Designing a minibinder for an Oceanithermus DUF72 protein

The target is a DUF72 domain-containing protein from Oceanithermus.

Target sequence: MLYLGTSGWPSEGDWAGLSPRQRRRRYFERFNSIELTQTYRRVPDWDVVGRWRAYAPRGFVYSWVAPRYLTYRPGGAERRGLRRFLRRHKRLGRARGGVRFAVPTGTDPAAFGEWLALLAELELPGDYAFEVEEKLGELLEPYGWTAVNRPGAWQYTLDRPPLPNLPGYAYFSSLAAALRHQREVTAERG

Starting binder: MTLEETIAAHPEDFERRSRHVLELAGYTIEYHRANHGAEATRKFVALQRRRFGIFLRNFVEDMNE

Here is the predicted structure of the unmutated complex.
Amino acid sequence: MLYLGTSGWPSEGDWAGLSPRQRRRRYFERFNSIELTQTYRRVPDWDVVGRWRAYAPRGFVYSWVAPRYLTYRPGGAERRGLRRFLRRHKRLGRARGGVRFAVPTGTDPAAFGEWLALLAELELPGDYAFEVEEKLGELLEPYGWTAVNRPGAWQYTLDRPPLPNLPGYAYFSSLAAALRHQREVTAERG
Amino acid sequence: MTLEETIAAHPEDFERRSRHVLELAGYTIEYHRANHGAEATRKFVALQRRRFGIFLRNFVEDMNE
């Protein structure tokens, strides 16, 4: 299964005048997934997540971008903060997609390994993808997680063409690019 | 409700979501088998079994709310 859509809600051109309800309706007609980028700034409220779940048609999923402060930084990401964020993502239920974590350039491999172990200990559901330097990517393999834009057993692509027969997630900042690649993937899969 | 009852009440949702989870698990197990030794692969399969248990528990919780 490949989930494909935009990173963020379309807001340009003939989408600019749409109400939130009109925008959701049009979006759900065209795509089976979205990467929500507003989650990068703050953890969404419990009730907001419940409404997103309720709006989603069958087979639609939301991927989230984790807040930057939850990725490794001086003092480390708090276990409670990771747990809170991922429990909110879990509330999406059947509409739960992936999670993208941004890992700073120059992150120490030992510290990153400890952070990954902490994440695994939470035992929360999620398809986790990491924006991470190539040399850190091998640390993901024992956990079955993936590097953004470097497909392994599954993919999480951002602004790159997805591999047509590999399962995962593909998101585009440009609506035009999302529509183009959706057509290409659909044509190749039948 | 039990797992079996929940699946029976929501068969299309279970089929769709479990297919995704199992597809990812299968691809990652095959990748791991190709690139690592038998012991590492065995530990990885155990991890995937545990994750499928987590999926099942979450499915029951989600459909019964």

Every structure and outcome here comes from computed predictions, not from measurements.

1. What happens when the binder takes Asp13 to Ala, Arg17 to Pro and Ile54 to Val? Predicted affinity falls sharply against the parent, the best design so far. Asp13 forms a salt bridge with target Arg58 that alanine cannot make, and proline probably disrupts the binder's second helix. The variant has no reliable placement on the target, so neither explanation is certain.

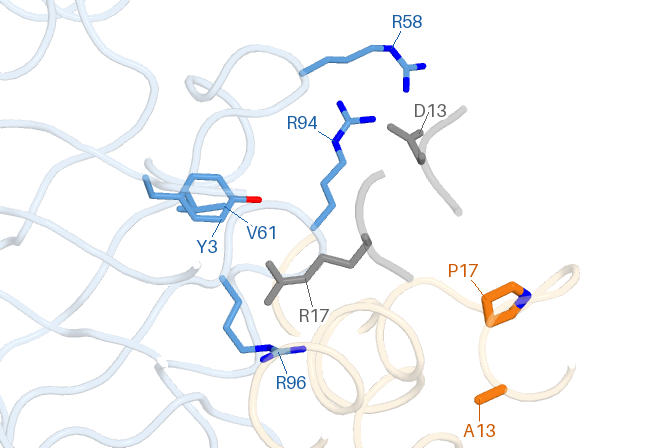
Arg17 to Pro and Asp13 to Ala overlaid on the parent's pose, with old side chains gray, new ones orange and target residues, including Arg58, Arg94 and Arg96, blue. The close-ups each come from a single predicted structure, whose polar contacts are dashed; the discussion ignores those that don't recur across predictions.

2. How do His36 to Ser, Leu47 to Asn and Arg51 to Phe fare? The modelled interaction gets weaker. In the parent, His36 hydrogen-bonds to target Glu141, while Leu47 rests against target Tyr143 and Arg51 hydrogen-bonds to its backbone. The new arrangement is uncertain, but the substitutions plausibly loosen this whole patch.

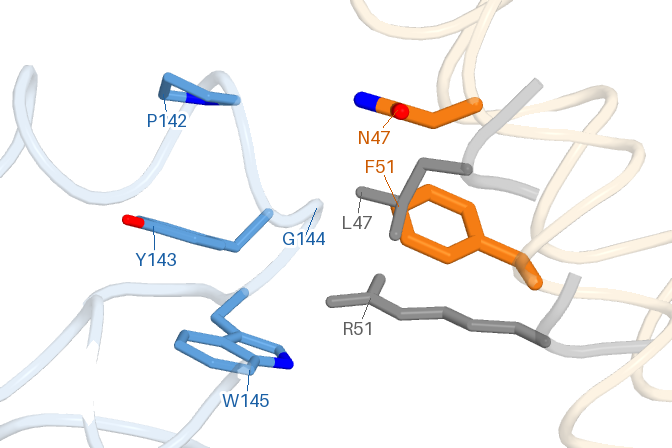
Arg51 to Phe and Leu47 to Asn beside target Pro142, Tyr143 and Gly144.

3. What about Asp13 to Leu, His20 to Phe and Met63 to Val? The set is predicted to be severely damaging. Phenylalanine cannot reproduce His20's hydrogen bonds to target Asp127 and Tyr169, and leucine has no charge to pair with target Arg58. Either loss could matter, though the model cannot place this variant dependably.

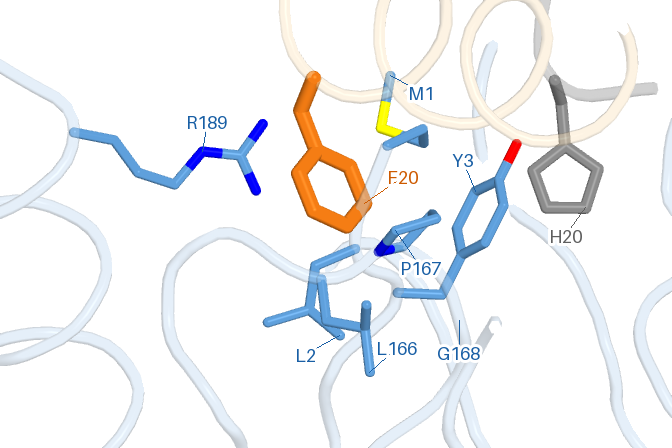
His20 to Phe overlaid on the parent's pose, near target Tyr3 and Pro167.

4. What does Glu23 to Arg do alone? The variant is predicted to bind more weakly. Glu23 hydrogen-bonds to the backbone of target Met1 and lies against target Pro167. Arginine's contacts are unresolved, but a positive hydrogen-bond donor seems a poor replacement for a negative acceptor here.

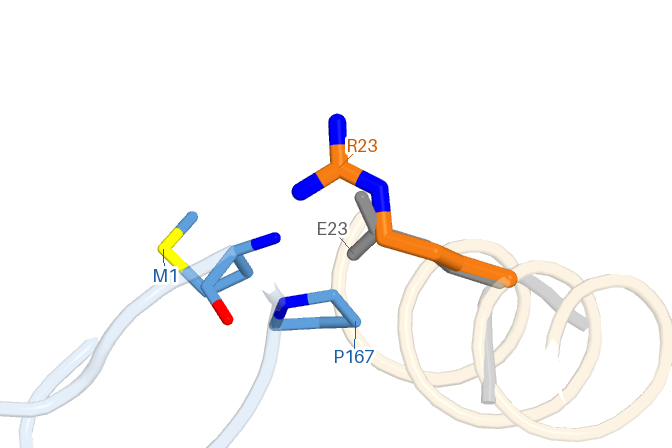
Glu23 to Arg overlaid on the parent's pose, with target Met1 and Pro167.

5. Where do Asp13 to Lys, Tyr31 to Lys and Phe44 to Trp lead? The result is far inferior by the score. Lys13 may repel target Arg58, Lys31 lacks the ring that covers target Glu141, Gly152 and Ala153, and tryptophan may crowd Phe44's site at target Pro142 and Gly144. Without a trustworthy pose, these remain inferences.

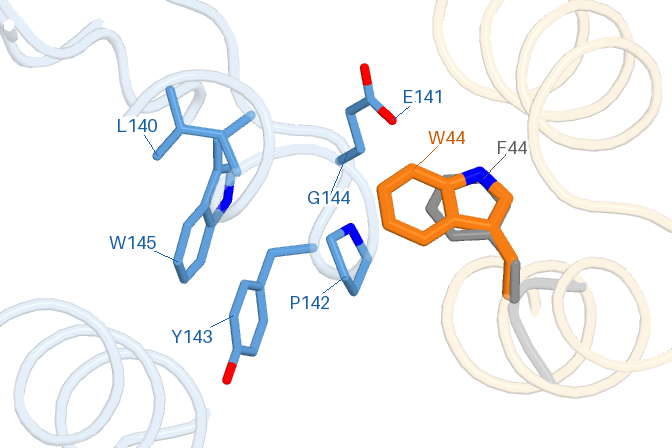
Phe44 to Trp overlaid on the parent's pose, near target Pro142, Tyr143 and Gly144.

6. Does Leu47 to Val make a difference? Predicted affinity falls. Both side chains are hydrophobic, but valine is shorter and less suited to a helix. It may fail to reach target Tyr143 as leucine does, although its position is uncertain.

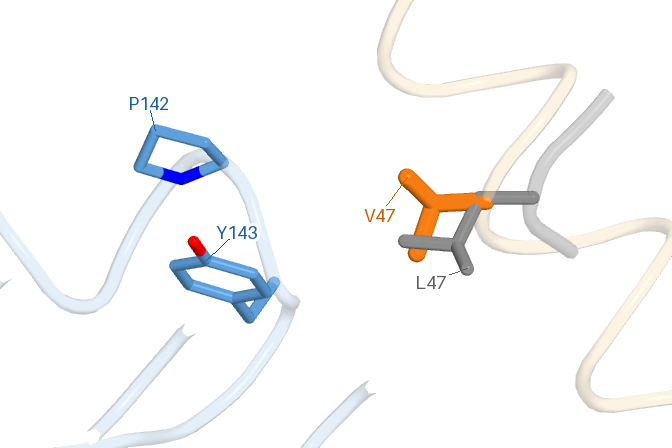
Leu47 to Val beside target Pro142 and Tyr143.

7. How does Tyr27 to Leu compare? The modelled interaction gets stronger, and this variant becomes the parent. Leucine, on the second helix, keeps tyrosine's contacts with target Ala153 and Pro167 while giving up target Leu166. Elsewhere, binder Arg50 gains a salt bridge with target Glu123. A smaller hydrophobic side chain may let the helices settle more favorably.

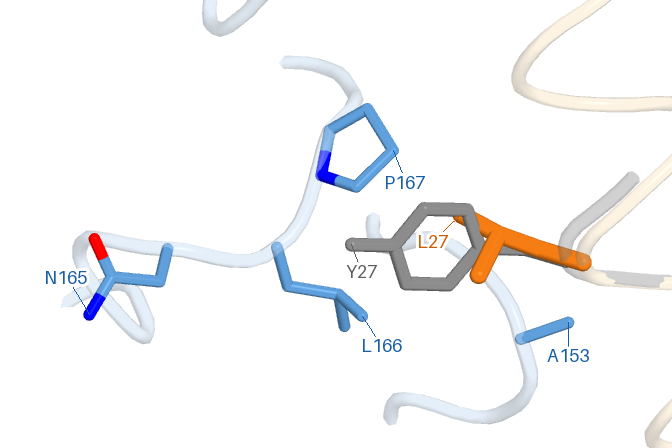
Tyr27 to Leu among target Ala153, Leu166 and Pro167.

8. What follows from Asp13 to Ser? It is predicted to be damaging. The salt bridge with target Arg58 disappears, and serine finds no lasting partner. Binder Arg16 also leaves target Gly59, though binder Asn58 gains a hydrogen bond to target Lys90. This single substitution suggests that the negative charge at position 13 is useful.

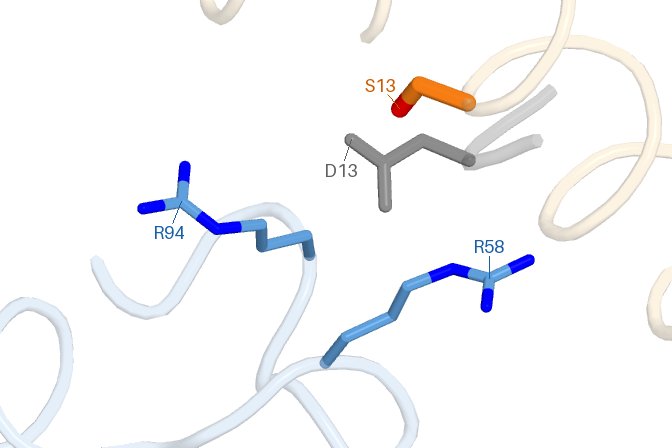
Asp13 to Ser with target Arg58 and Arg94.

9. And Thr28 to Met? It is predicted to be tolerated, with little change, so the parent stays. Threonine touches target Ala153, and methionine also reaches target Gly144 and Trp154. Losses elsewhere may cancel that gain, including the hydrogen bonds from binder Tyr31 to target Glu141 and from binder Asp62's backbone to target Arg53.

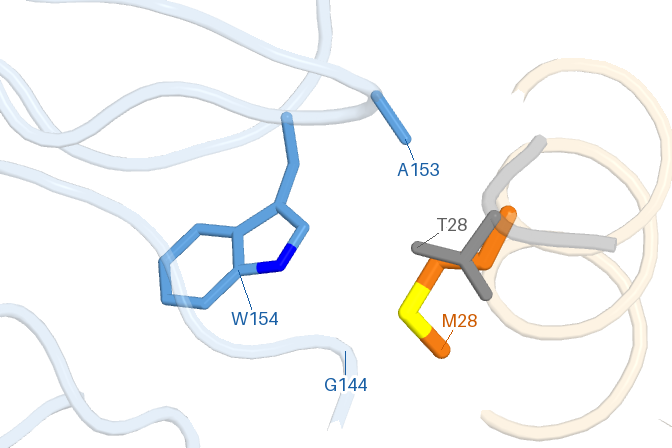
Thr28 to Met beside target Gly144, Ala153 and Trp154.

10. What is the effect of Arg50 to Tyr, on the third helix? The variant is inferior by the score. Tyrosine lies against target Glu123 and hydrogen-bonds to it, but that is probably a poor exchange for arginine's salt bridge. Binder Leu47 also loses contact with target Tyr143.

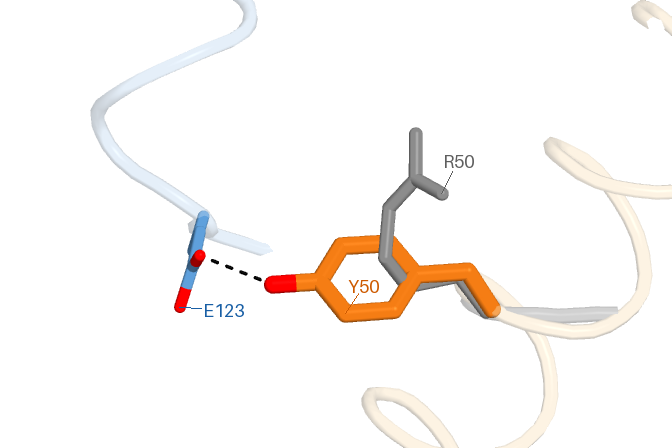
Arg50 to Tyr with target Glu123.

11. How do Arg16 to Ser, Thr28 to Ser and Phe44 to Leu work out? Predicted affinity rises greatly, and all three pass into the new parent. Ser16 gives up target Gly59, and Ser28 only grazes the surface around target Ala153. Leu44 meets target Tyr143, where phenylalanine lay on target Pro142 and Gly144. Binder Leu24, His32 and Met63 gain contacts with target Asp127, Glu141 and Arg94, respectively. Smaller side chains may allow a closer fit, but no single substitution can take the credit.

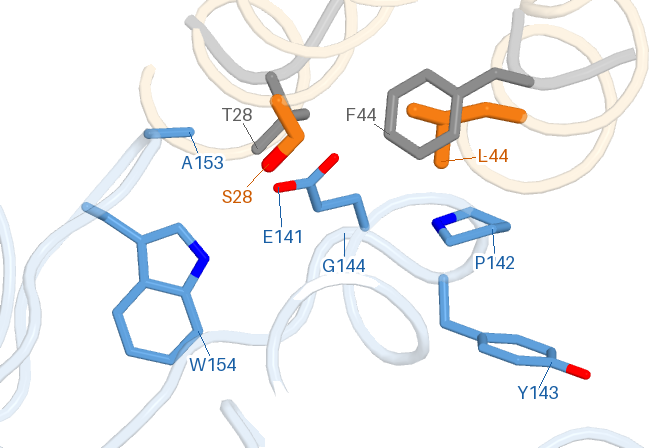
Phe44 to Leu and Thr28 to Ser near target Pro142, Tyr143, Gly144 and Ala153.

12. What comes of Tyr31 to Val, Asp62 to Gln and Glu65 to Asp? This design is predicted to bind much more weakly. Positions 62 and 65 keep their interactions with target Arg53, whereas Val31 retains target Ala153 but loses target Glu141 and Gly152. The missing ring is a likely cause, though the trial does not isolate it.

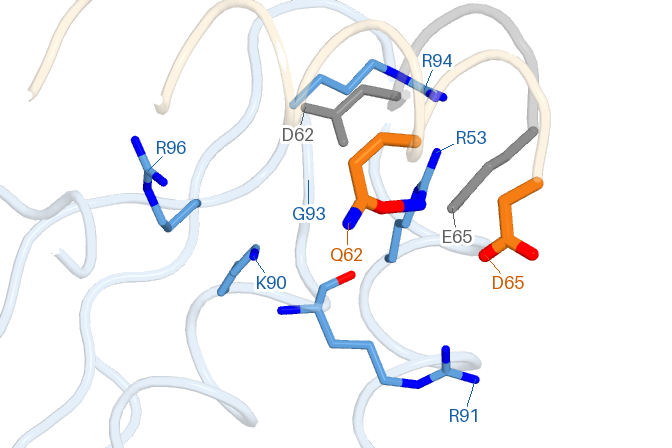
Asp62 to Gln and Glu65 to Asp near target Arg53, Lys90 and Gly93.

13. How does the design respond to Ser28 to Arg? The modelled interaction gets far weaker. Serine sits lightly by target Gly144, Ala153 and Trp154, and no convincing pose emerges with arginine. Since methionine is tolerated here in an earlier parent, the trouble may be burying a large charged group more than length alone.

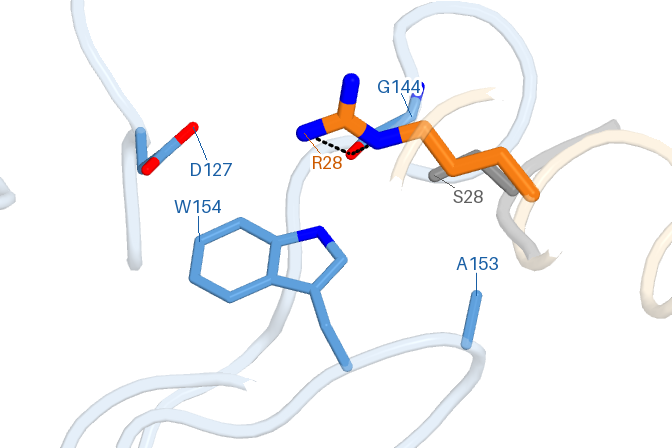
Ser28 to Arg among target Asp127, Gly144, Ala153 and Trp154.

14. Does Leu27 to Met matter? Predicted affinity holds about level, and the parent keeps leucine. Both residues nestle against target Ala153 and Pro167, which suggests that this spot accepts either medium-sized hydrophobic side chain.

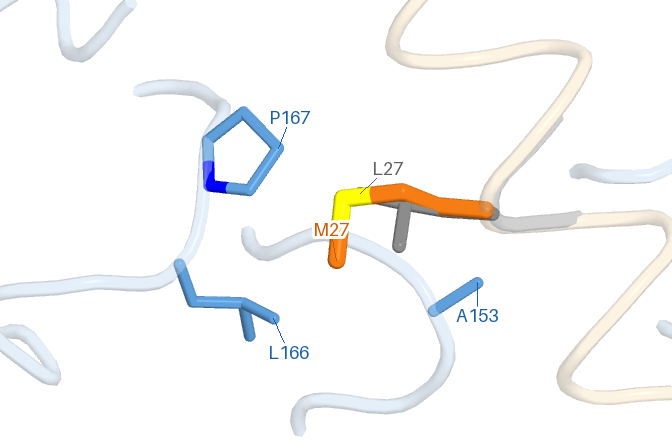
Leu27 to Met beside target Ala153, Leu166 and Pro167.

15. What about Glu12 to Trp, Tyr31 to Lys and His32 to Leu? Together they are predicted to be strongly damaging. Trp12 adds contact with target Arg58, and Leu32 with target Pro142. However, Lys31 loses target Glu141 despite their opposite charges, and binder Arg50 loses its salt bridge with target Glu123. Those losses may outweigh the added packing.

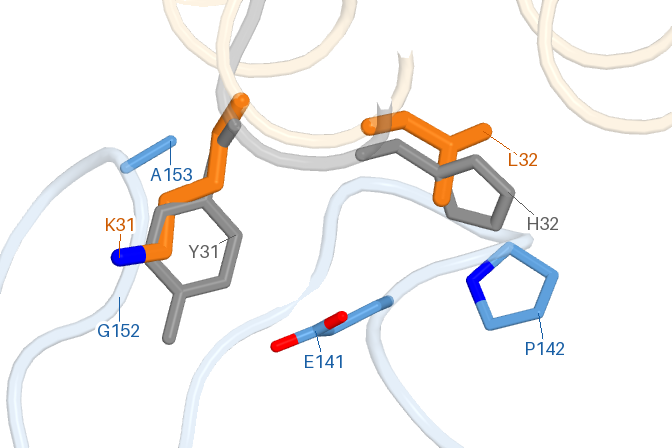
Tyr31 to Lys and His32 to Leu with target Glu141, Pro142, Gly152 and Ala153.

16. Where do Leu27 to Ser, His32 to Phe and Thr41 to Val leave the design? It is far inferior by the score. Ser27 hydrogen-bonds to the backbone of target Met1 but leaves target Ala153. Position 32 shifts from target Glu141 to target Gly152 and Ala153, while position 41 stays out of regular contact. Binder Leu44 and Arg50 lose target Tyr143 and Glu123, respectively, so the cost may extend to the third helix.

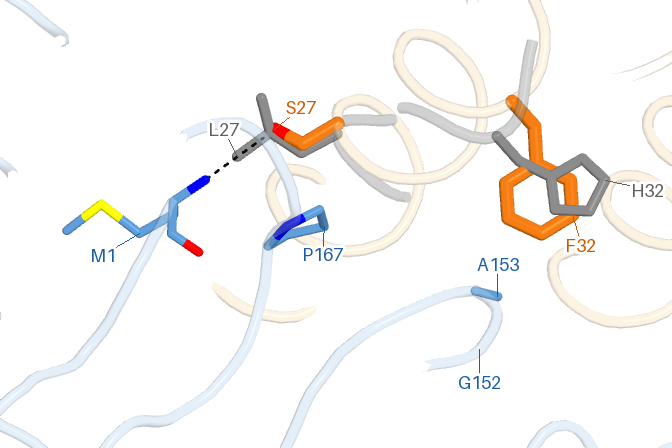
Leu27 to Ser and His32 to Phe near target Met1, Gly152, Ala153 and Pro167, with the parent overlaid on the variant's pose.

The best design overall comes from trial 11 and is predicted to bind far more tightly than the start. It carries Arg16 to Ser, Tyr27 to Leu, Thr28 to Ser and Phe44 to Leu.

Final binder: MTLEETIAAHPEDFESRSRHVLELAGLSIEYHRANHGAEATRKLVALQRRRFGIFLRNFVEDMNE

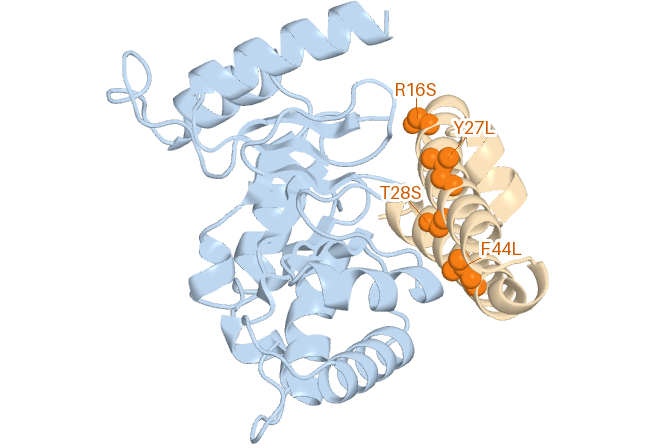
The final complex, with the target pale blue, the binder pale orange and side chains that differ from the start as orange spheres.

The predictions favor a binder with moderately sized hydrophobic side chains at the heart of the interface: Leu24 against target Trp154 and Pro167, leucine or methionine at 27 against target Ala153 and Pro167, and Leu44 and Leu47 against target Tyr143. Tyr31 appears worth keeping beside target Glu141, although it is only ever changed in combination. Likewise, Ser16, Ser28 and Leu44 are supported only as a set.

Around this center, the predictions favor matched polar partners: an acid at 13 for target Arg58, glutamate at 23 for the backbone of target Met1, and arginine at 50 for target Glu123. The best model also keeps hydrogen bonds from binder His20, His36 and Arg51 to target Asp127, Glu141 and the Tyr143 backbone, respectively. The computed outcomes argue against arginine at 23 or 28, shortening Leu47, giving up the salt bridges at 13 or 50 and, less directly, proline within the second helix.